Scientist: The starting design is a 74-residue minibinder: GYIYFESYEDYEAYMTLRQILRIARAAIINGDDELYYAAFKFFYEVYLKKYEGLKGIKKEIKEIKDEIEELLNQ

Its target is the plastocyanin-like domain of copper-containing nitrite reductase from Achromobacter cycloclastes: AAGAAPVDISTLPRVKVDLVKPPFVHAHDQVAKTGPRVVEFTMTIEEKKLVIDREGTEIHAMTFNGSVPGPLMVVHENDYVELRLINPDTNTLLHNIDFHAATGALGGGALTQVNPGEETTLRFKATKPGVFVYHCAPEGMVPWHVTSGMNGAIMVLPRDGLKDEKGQPLTYDKI

Predicted structure:
């Protein structure tokens, strides 16, 4: 329905979620137990050397939270995502984050540029179920930062859970 | 990687499909049946349909689909 008043998110419940490194995933529900919430995440950018082969070849990886890929985020449709992005002063490069799940053209990259020693907070509403990429996207350097490790995903689940072809709750037998 | 992309849309599609595959594998490692099924549901019902017309990465899509199907048969 058109014409709804702006949502005042200050009244929504908030939850802080501690991200974990792949292959693990933070605790989550498939069916939402509440109405929409503000889901709070924090990520720290780590620039680190990785040994990538048995010959000892090193690359300078750039990571969200020290892993390649970055952690999986799981939220529900119509939740708000609030991400604190920290670029420690021990890093050497400008970084940011762009979420393909965000409404709007670029998904937050321009709003989240952080030099070493800076931090910022991005907020967006997860309006559609799906699996969406997030990645570092500094102007002129996107391929380098993404291929160095700065990518991951957010999964946005329908609030009433995934349904079968007939609209019934899914059984969890293997398909 | 070594994959050449003819368009940003091809790149975005490939990255999305790779992430779904990674999620499916993580679900298996964690014994998370709900996440496992969610990954496959999104793959077949949303993203494979959305991207099946992308000729520039047709081979890559098939390879990912084959990997997804291999996971289903475990």
């Amino acid at each position: 329905a058109a014409g709804a008043a702006p949502v005042d998110i200050s009244t929504l419940p908030r939850v802080k979620v501690d991200l974990v490194k792949p292959p693990f995933v933070h605790a989550h529900d498939q069916v939402a137990k509440t109405g929409p919430r503000v889901v709070e995440f924090t990520m720290t950018i780590e620039e680190k050397k990785l040994v990538i082969d048995r010959e000892g070849t090193e690359i300078h990886a750039m990571t969200f939270n020290g892993s390649v890929p970055g952690p999986l985020m799981v939220v529900h449709e119509n939740d708000y995502v609030e991400l604190r992005l920290i670029n420690p002063d021990t890093n050497t490069l400008l970084h940011n984050i762009d979420f393909h799940a965000a409404t709007g053209a670029l998904g937050g990259g321009a709003l989240t540029q952080v030099n070493p020693g800076e931090e910022t907070t991005l907020r967006f509403k997860a309006t559609k179920p799906g699996v969406f990429v997030y990645h570092c996207a500094p102007e002129g350097m996107v391929p380098w930062h993404v291929t160095s490790g700065m990518n991951g995903a957010i999964m946005v689940l329908p609030r009433d859970g995934l349904k079968d072809e007939k609209g019934q709750p899914l059984t969890y037998d293997k398909i | 990687g070594y994959i050449y992309f003819e368009s940003y849309e091809d790149y975005e599609a490939y990255m999305t499909l790779r992430q779904i595959l990674r999620i499916a594998r993580a679900a298996i490692i964690n014994g998370d049946d709900e996440l496992y099924y969610a990954a496959f549901k999104f793959f077949y019902e949303v993203y494979l349909k959305k991207y099946e017309g992308l000729k520039g990465i047709k081979k890559e899509i098939k390879e990912i689909k084959d990997e997804i199907e291999e996971l289903l048969n475990q």

How does the binder sit?

Colleague: Its first two helices cover a largely hydrophobic patch of target strands, including V131, A153 and M155, and reach the loop around target P23. The third helix touches target I175. Every structure and binding outcome here comes from prediction rather than measurement.

Scientist: Binder Q19, in helix 1, hydrogen-bonds to target N151 and touches G152 and A153. What happens to binding with Q19F?

Colleague: Predicted binding stays put. The ring touches the same residues plus target P69, perhaps offsetting the lost hydrogen bond. The start remains our template, the best design so far.

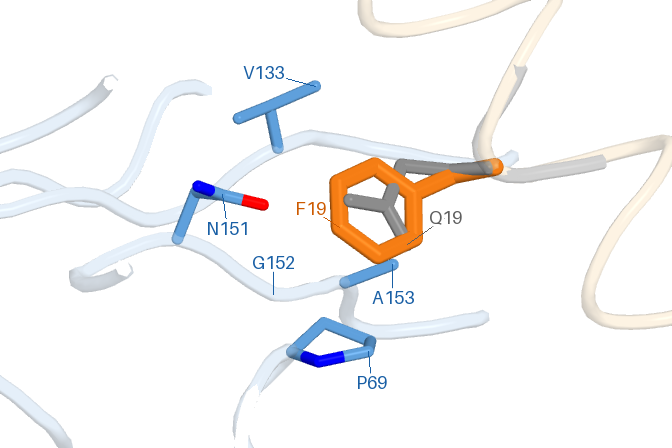
Q19F near target P69, N151, G152 and A153, with the old side chain gray, the new one orange and target residues blue. These views use one predicted model apiece and draw its polar contacts as dashes; the discussion ignores those that don't recur across predictions.

Scientist: Along that helix, A26 touches target P23. Would A26F be a stronger or weaker candidate?

Colleague: Slightly stronger, by prediction, so F26 joins the template. It reaches target P22, P23, V25 and P69, probably covering nonpolar loop surface that alanine leaves bare.

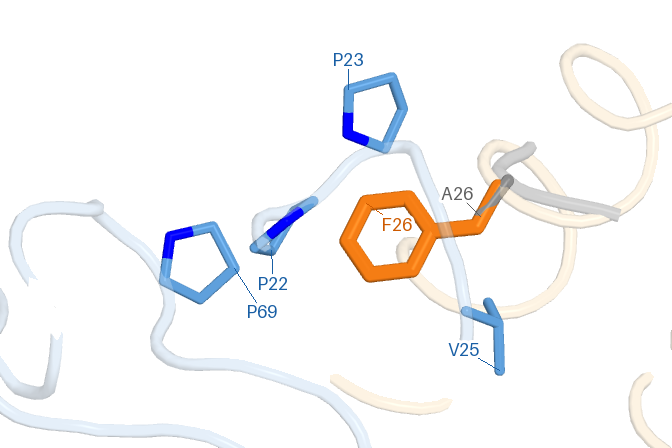
A26F among target P22, P23, V25 and P69.

Scientist: Binder E34, in helix 2, rests against target Q30. Where does E34N land relative to the template?

Colleague: On par in the predictions, so E34 stays. Asparagine still meets target Q30, suggesting that the negative charge is dispensable.

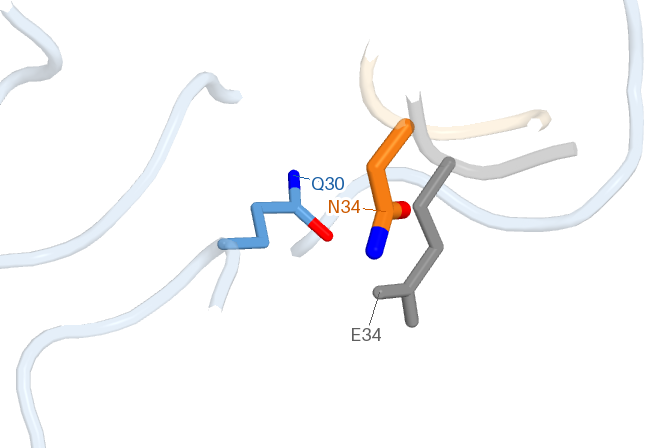
E34N beside target Q30.

Scientist: Also in helix 2, E45 lies near target E165, another negative charge. What does E45N do to binding?

Colleague: Predicted binding decreases. Asparagine only grazes target E165. Removing a repulsion would ordinarily help, so the local contacts don't explain this.

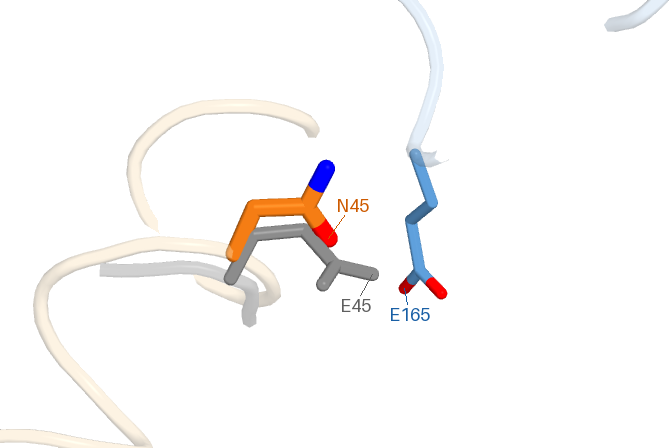
E45N near target E165.

Scientist: Binder R22 touches target P69 and hydrogen-bonds to N151, while binder Y47 touches target G130 and hydrogen-bonds to the V131 backbone. Is R22L with Y47F stronger or weaker?

Colleague: Far weaker, the prediction suggests, with no reliable placement on the target. Both substitutions remove hydrogen-bonding groups that may position the binder, but their effects can't be separated.

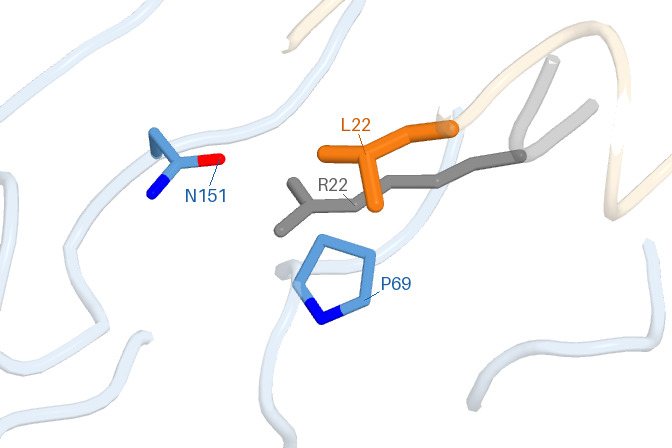
R22L with target P69 and N151.

Scientist: Binder F26 lies against target P22, P23, V25 and P69. Where does F26W land?

Colleague: Below the template, as modelled. Tryptophan keeps the three prolines but loses target V25, and binder R22 loses its hydrogen bond. The larger ring may fit this surface less well.

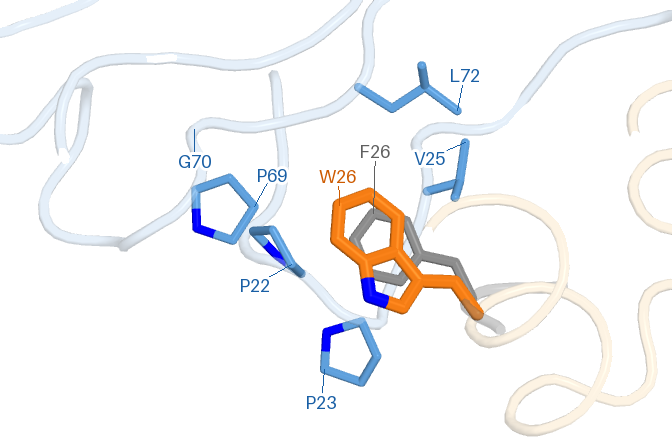
F26W among target P22, P23, V25, P69 and L72.

Scientist: Binder Y11, in helix 1, skims target H135, and binder A38, in helix 2, sits on target M155. Suppose we introduce Y11L and A38W?

Colleague: Binding is expected to decrease. The leucine brushes target P143, the tryptophan meets target L157, P158 and L162, and the binder shifts. Crowding at position 38 is plausible, though neither substitution is isolated.

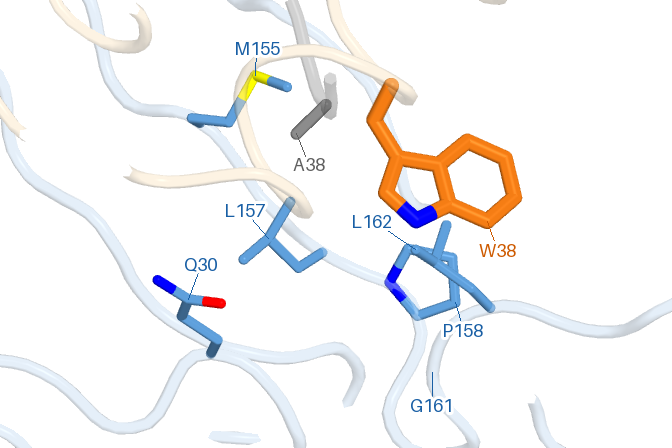
A38W near target M155, L157, P158 and L162.

Scientist: Binder N30 hydrogen-bonds to the target P23 backbone and touches F24, while binder E34 meets target Q30. Would N30I with E34L be stronger or weaker?

Colleague: Much weaker, by prediction. The binder moves, with isoleucine against target P23 and F24, and leucine against Q30 and L162. Isoleucine's side chain cannot make that hydrogen bond, but losing polarity at either position could matter.

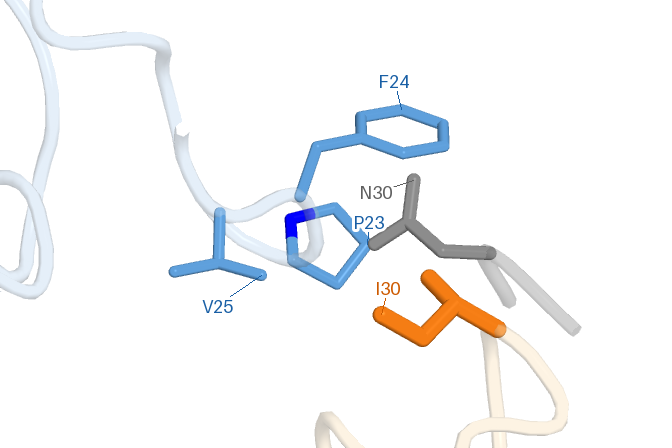
N30I beside target P23, F24 and V25.

Scientist: In helix 2, Y37 leans on target Y172, while binder Y44 has no consistent partner. Where does Y37A with Y44K land?

Colleague: Far below the template, and the prediction finds no dependable bound arrangement. Losing the aromatic contact may be responsible, although the new lysine could contribute.

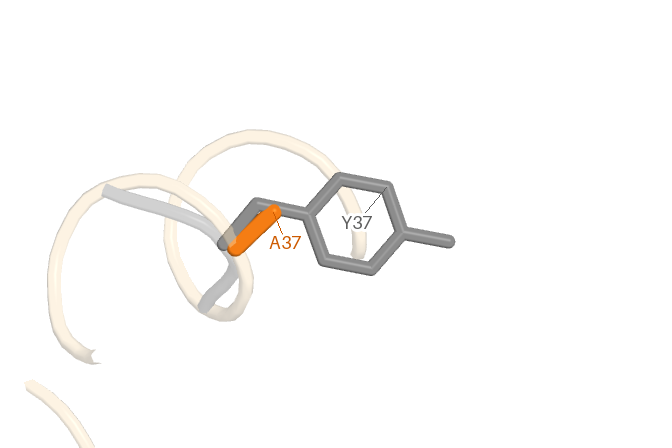
Y37A, with the old binder laid onto the new pose and no target residue near enough to draw.

Scientist: Binder E34 touches target Q30, and its neighbor L35 touches target L72 and M155. What happens with E34S and L35M?

Colleague: Computed binding decreases. Serine meets target K174. Methionine keeps leucine's partners and adds target V25, Y172 and a backbone-to-backbone hydrogen bond with K174. But the binder shifts, and its Y8 and E12 lose target H100, so the local gains may cost fit elsewhere.

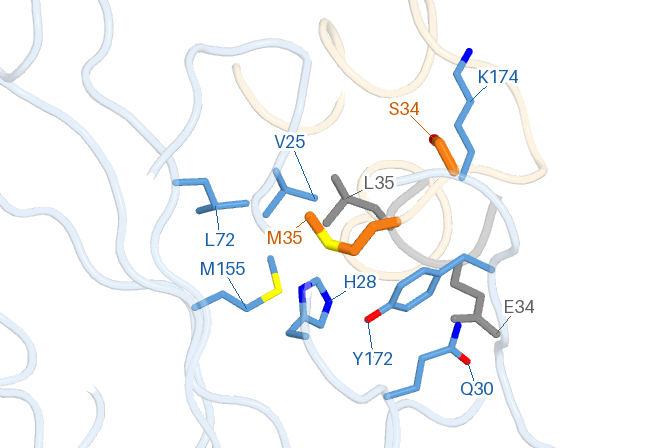
L35M and E34S with target V25, Q30, L72, M155, Y172 and K174.

Scientist: Back to binder F26, on target V25 and the three prolines. Is F26T a stronger or weaker candidate?

Colleague: Weaker, it seems from the prediction. Threonine retains only target V25 and is probably too short to span the prolines.

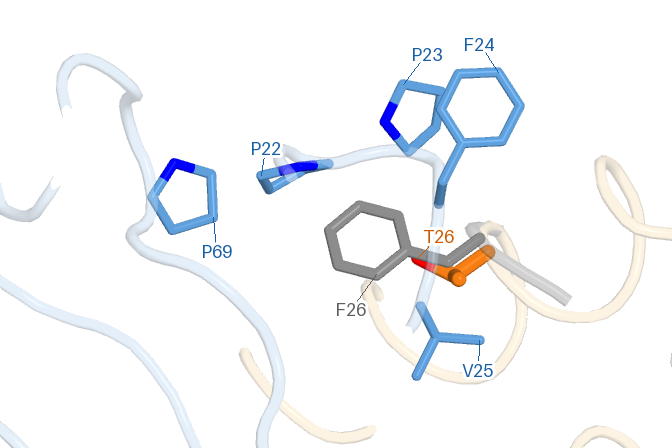
F26T near target P22, P23, V25 and P69.

Scientist: Binder I3 sits in a loop without lasting target contact. Where does I3Y land?

Colleague: Level with the template, as computed, so I3 stays. Tyrosine finds no regular partner either, which probably explains the tie.

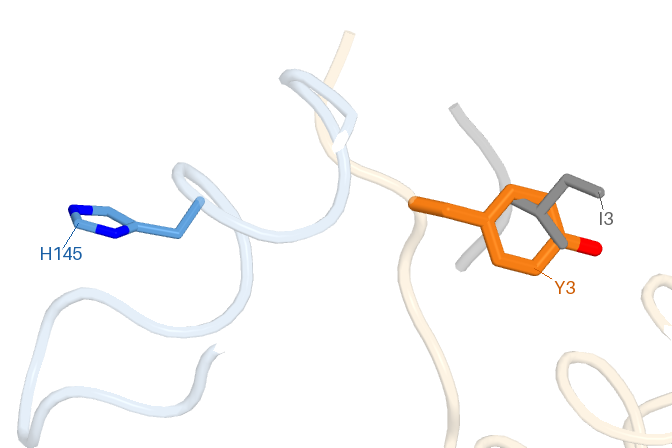
I3Y with target H145.

Scientist: Binder Q19 still bonds to target N151 and touches G152 and A153, while binder Y36, in helix 2, has no stable contact. What if we combine Q19F and Y36F?

Colleague: Predicted binding increases, and both enter the template. F19 covers target P69, V133, N151, G152 and A153, while F36 stays unengaged and binder R22 loses its hydrogen bond. Broader packing may help, but Q19F alone is neutral in the starting design, so the gain could depend on F36 or on having F26.

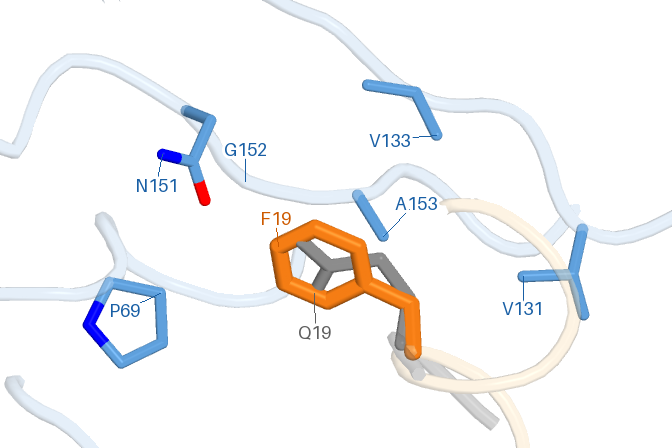
Q19F among target P69, V133, N151, G152 and A153.

Scientist: Binder E12 touches and hydrogen-bonds to target H100. Binder K41 lies along target L162 and L170 and bonds to the K163 backbone. Would E12T with K41Y be stronger or weaker?

Colleague: Slightly stronger, as modelled, and both are carried forward. Threonine hardly reaches target H100, tyrosine keeps both leucines, and both hydrogen bonds disappear. A ring may suit those leucines better, though neither substitution can take sole credit.

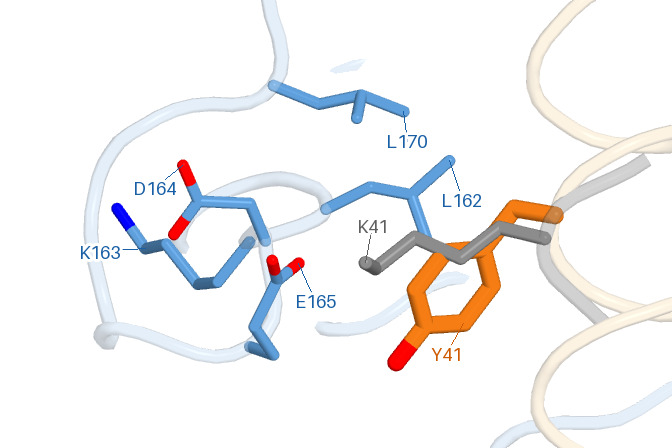
K41Y near target L162, K163 and L170.

Scientist: Binder E34 now touches target Q30 and Y172. Where does E34L alone land?

Colleague: Far below the template in the predictions, without a trustworthy pose. Since asparagine is tolerated in an earlier template, this spot probably favors a polar side chain.

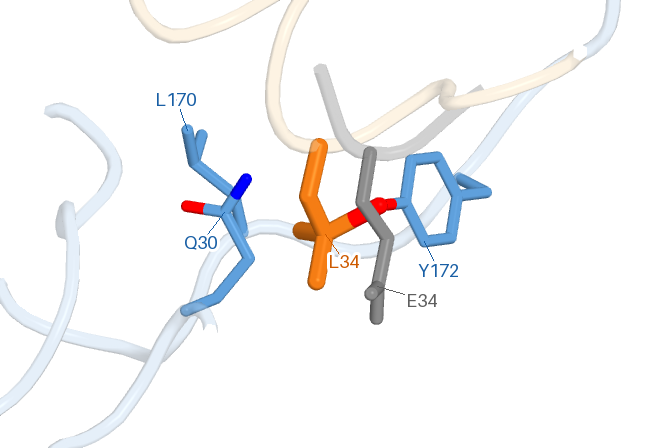
E34L with target Q30, L170 and Y172.

Scientist: Which design is best overall?

Colleague: The one carrying E12T, Q19F, A26F, Y36F and K41Y, which has a confidently predicted interface and ranks far above the start: GYIYFESYEDYTAYMTLRFILRIARFAIINGDDELFYAAFYFFYEVYLKKYEGLKGIKKEIKEIKDEIEELLNQ

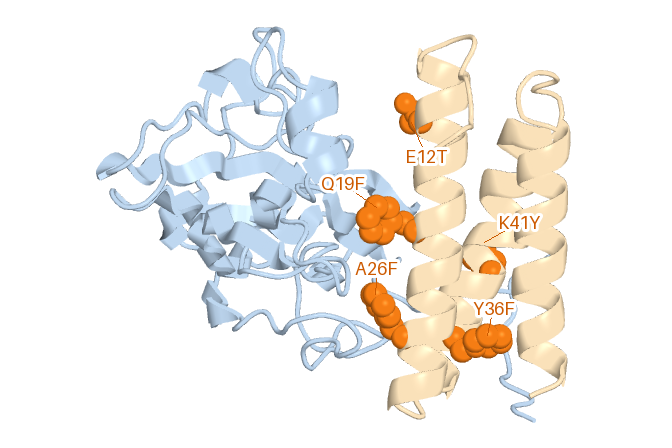
The whole final complex, with the target pale blue, the binder pale orange and side chains that differ from the start as orange spheres.

Scientist: So what does this target want from a binder?

Colleague: The predictions favor a hydrophobic center, with binder F19, I20, I23, L35, A38 and F42 over the target strands bearing V131, A153 and M155. Aromatic rings cover the surrounding loops: binder F26 on target P22, P23 and V25, binder Y37 on target Y172, and binder Y41 on target L162 and L170. At position 26, phenylalanine edges out alanine and beats threonine and tryptophan.

They also favor glutamate or asparagine at binder position 34, where leucine is the clearest single substitution to avoid. On the less certain evidence of paired substitutions, they favor keeping binder A38 small, retaining R22 and Y37, and preserving the hydrogen bonds from N30 and Y47 to the target's backbone.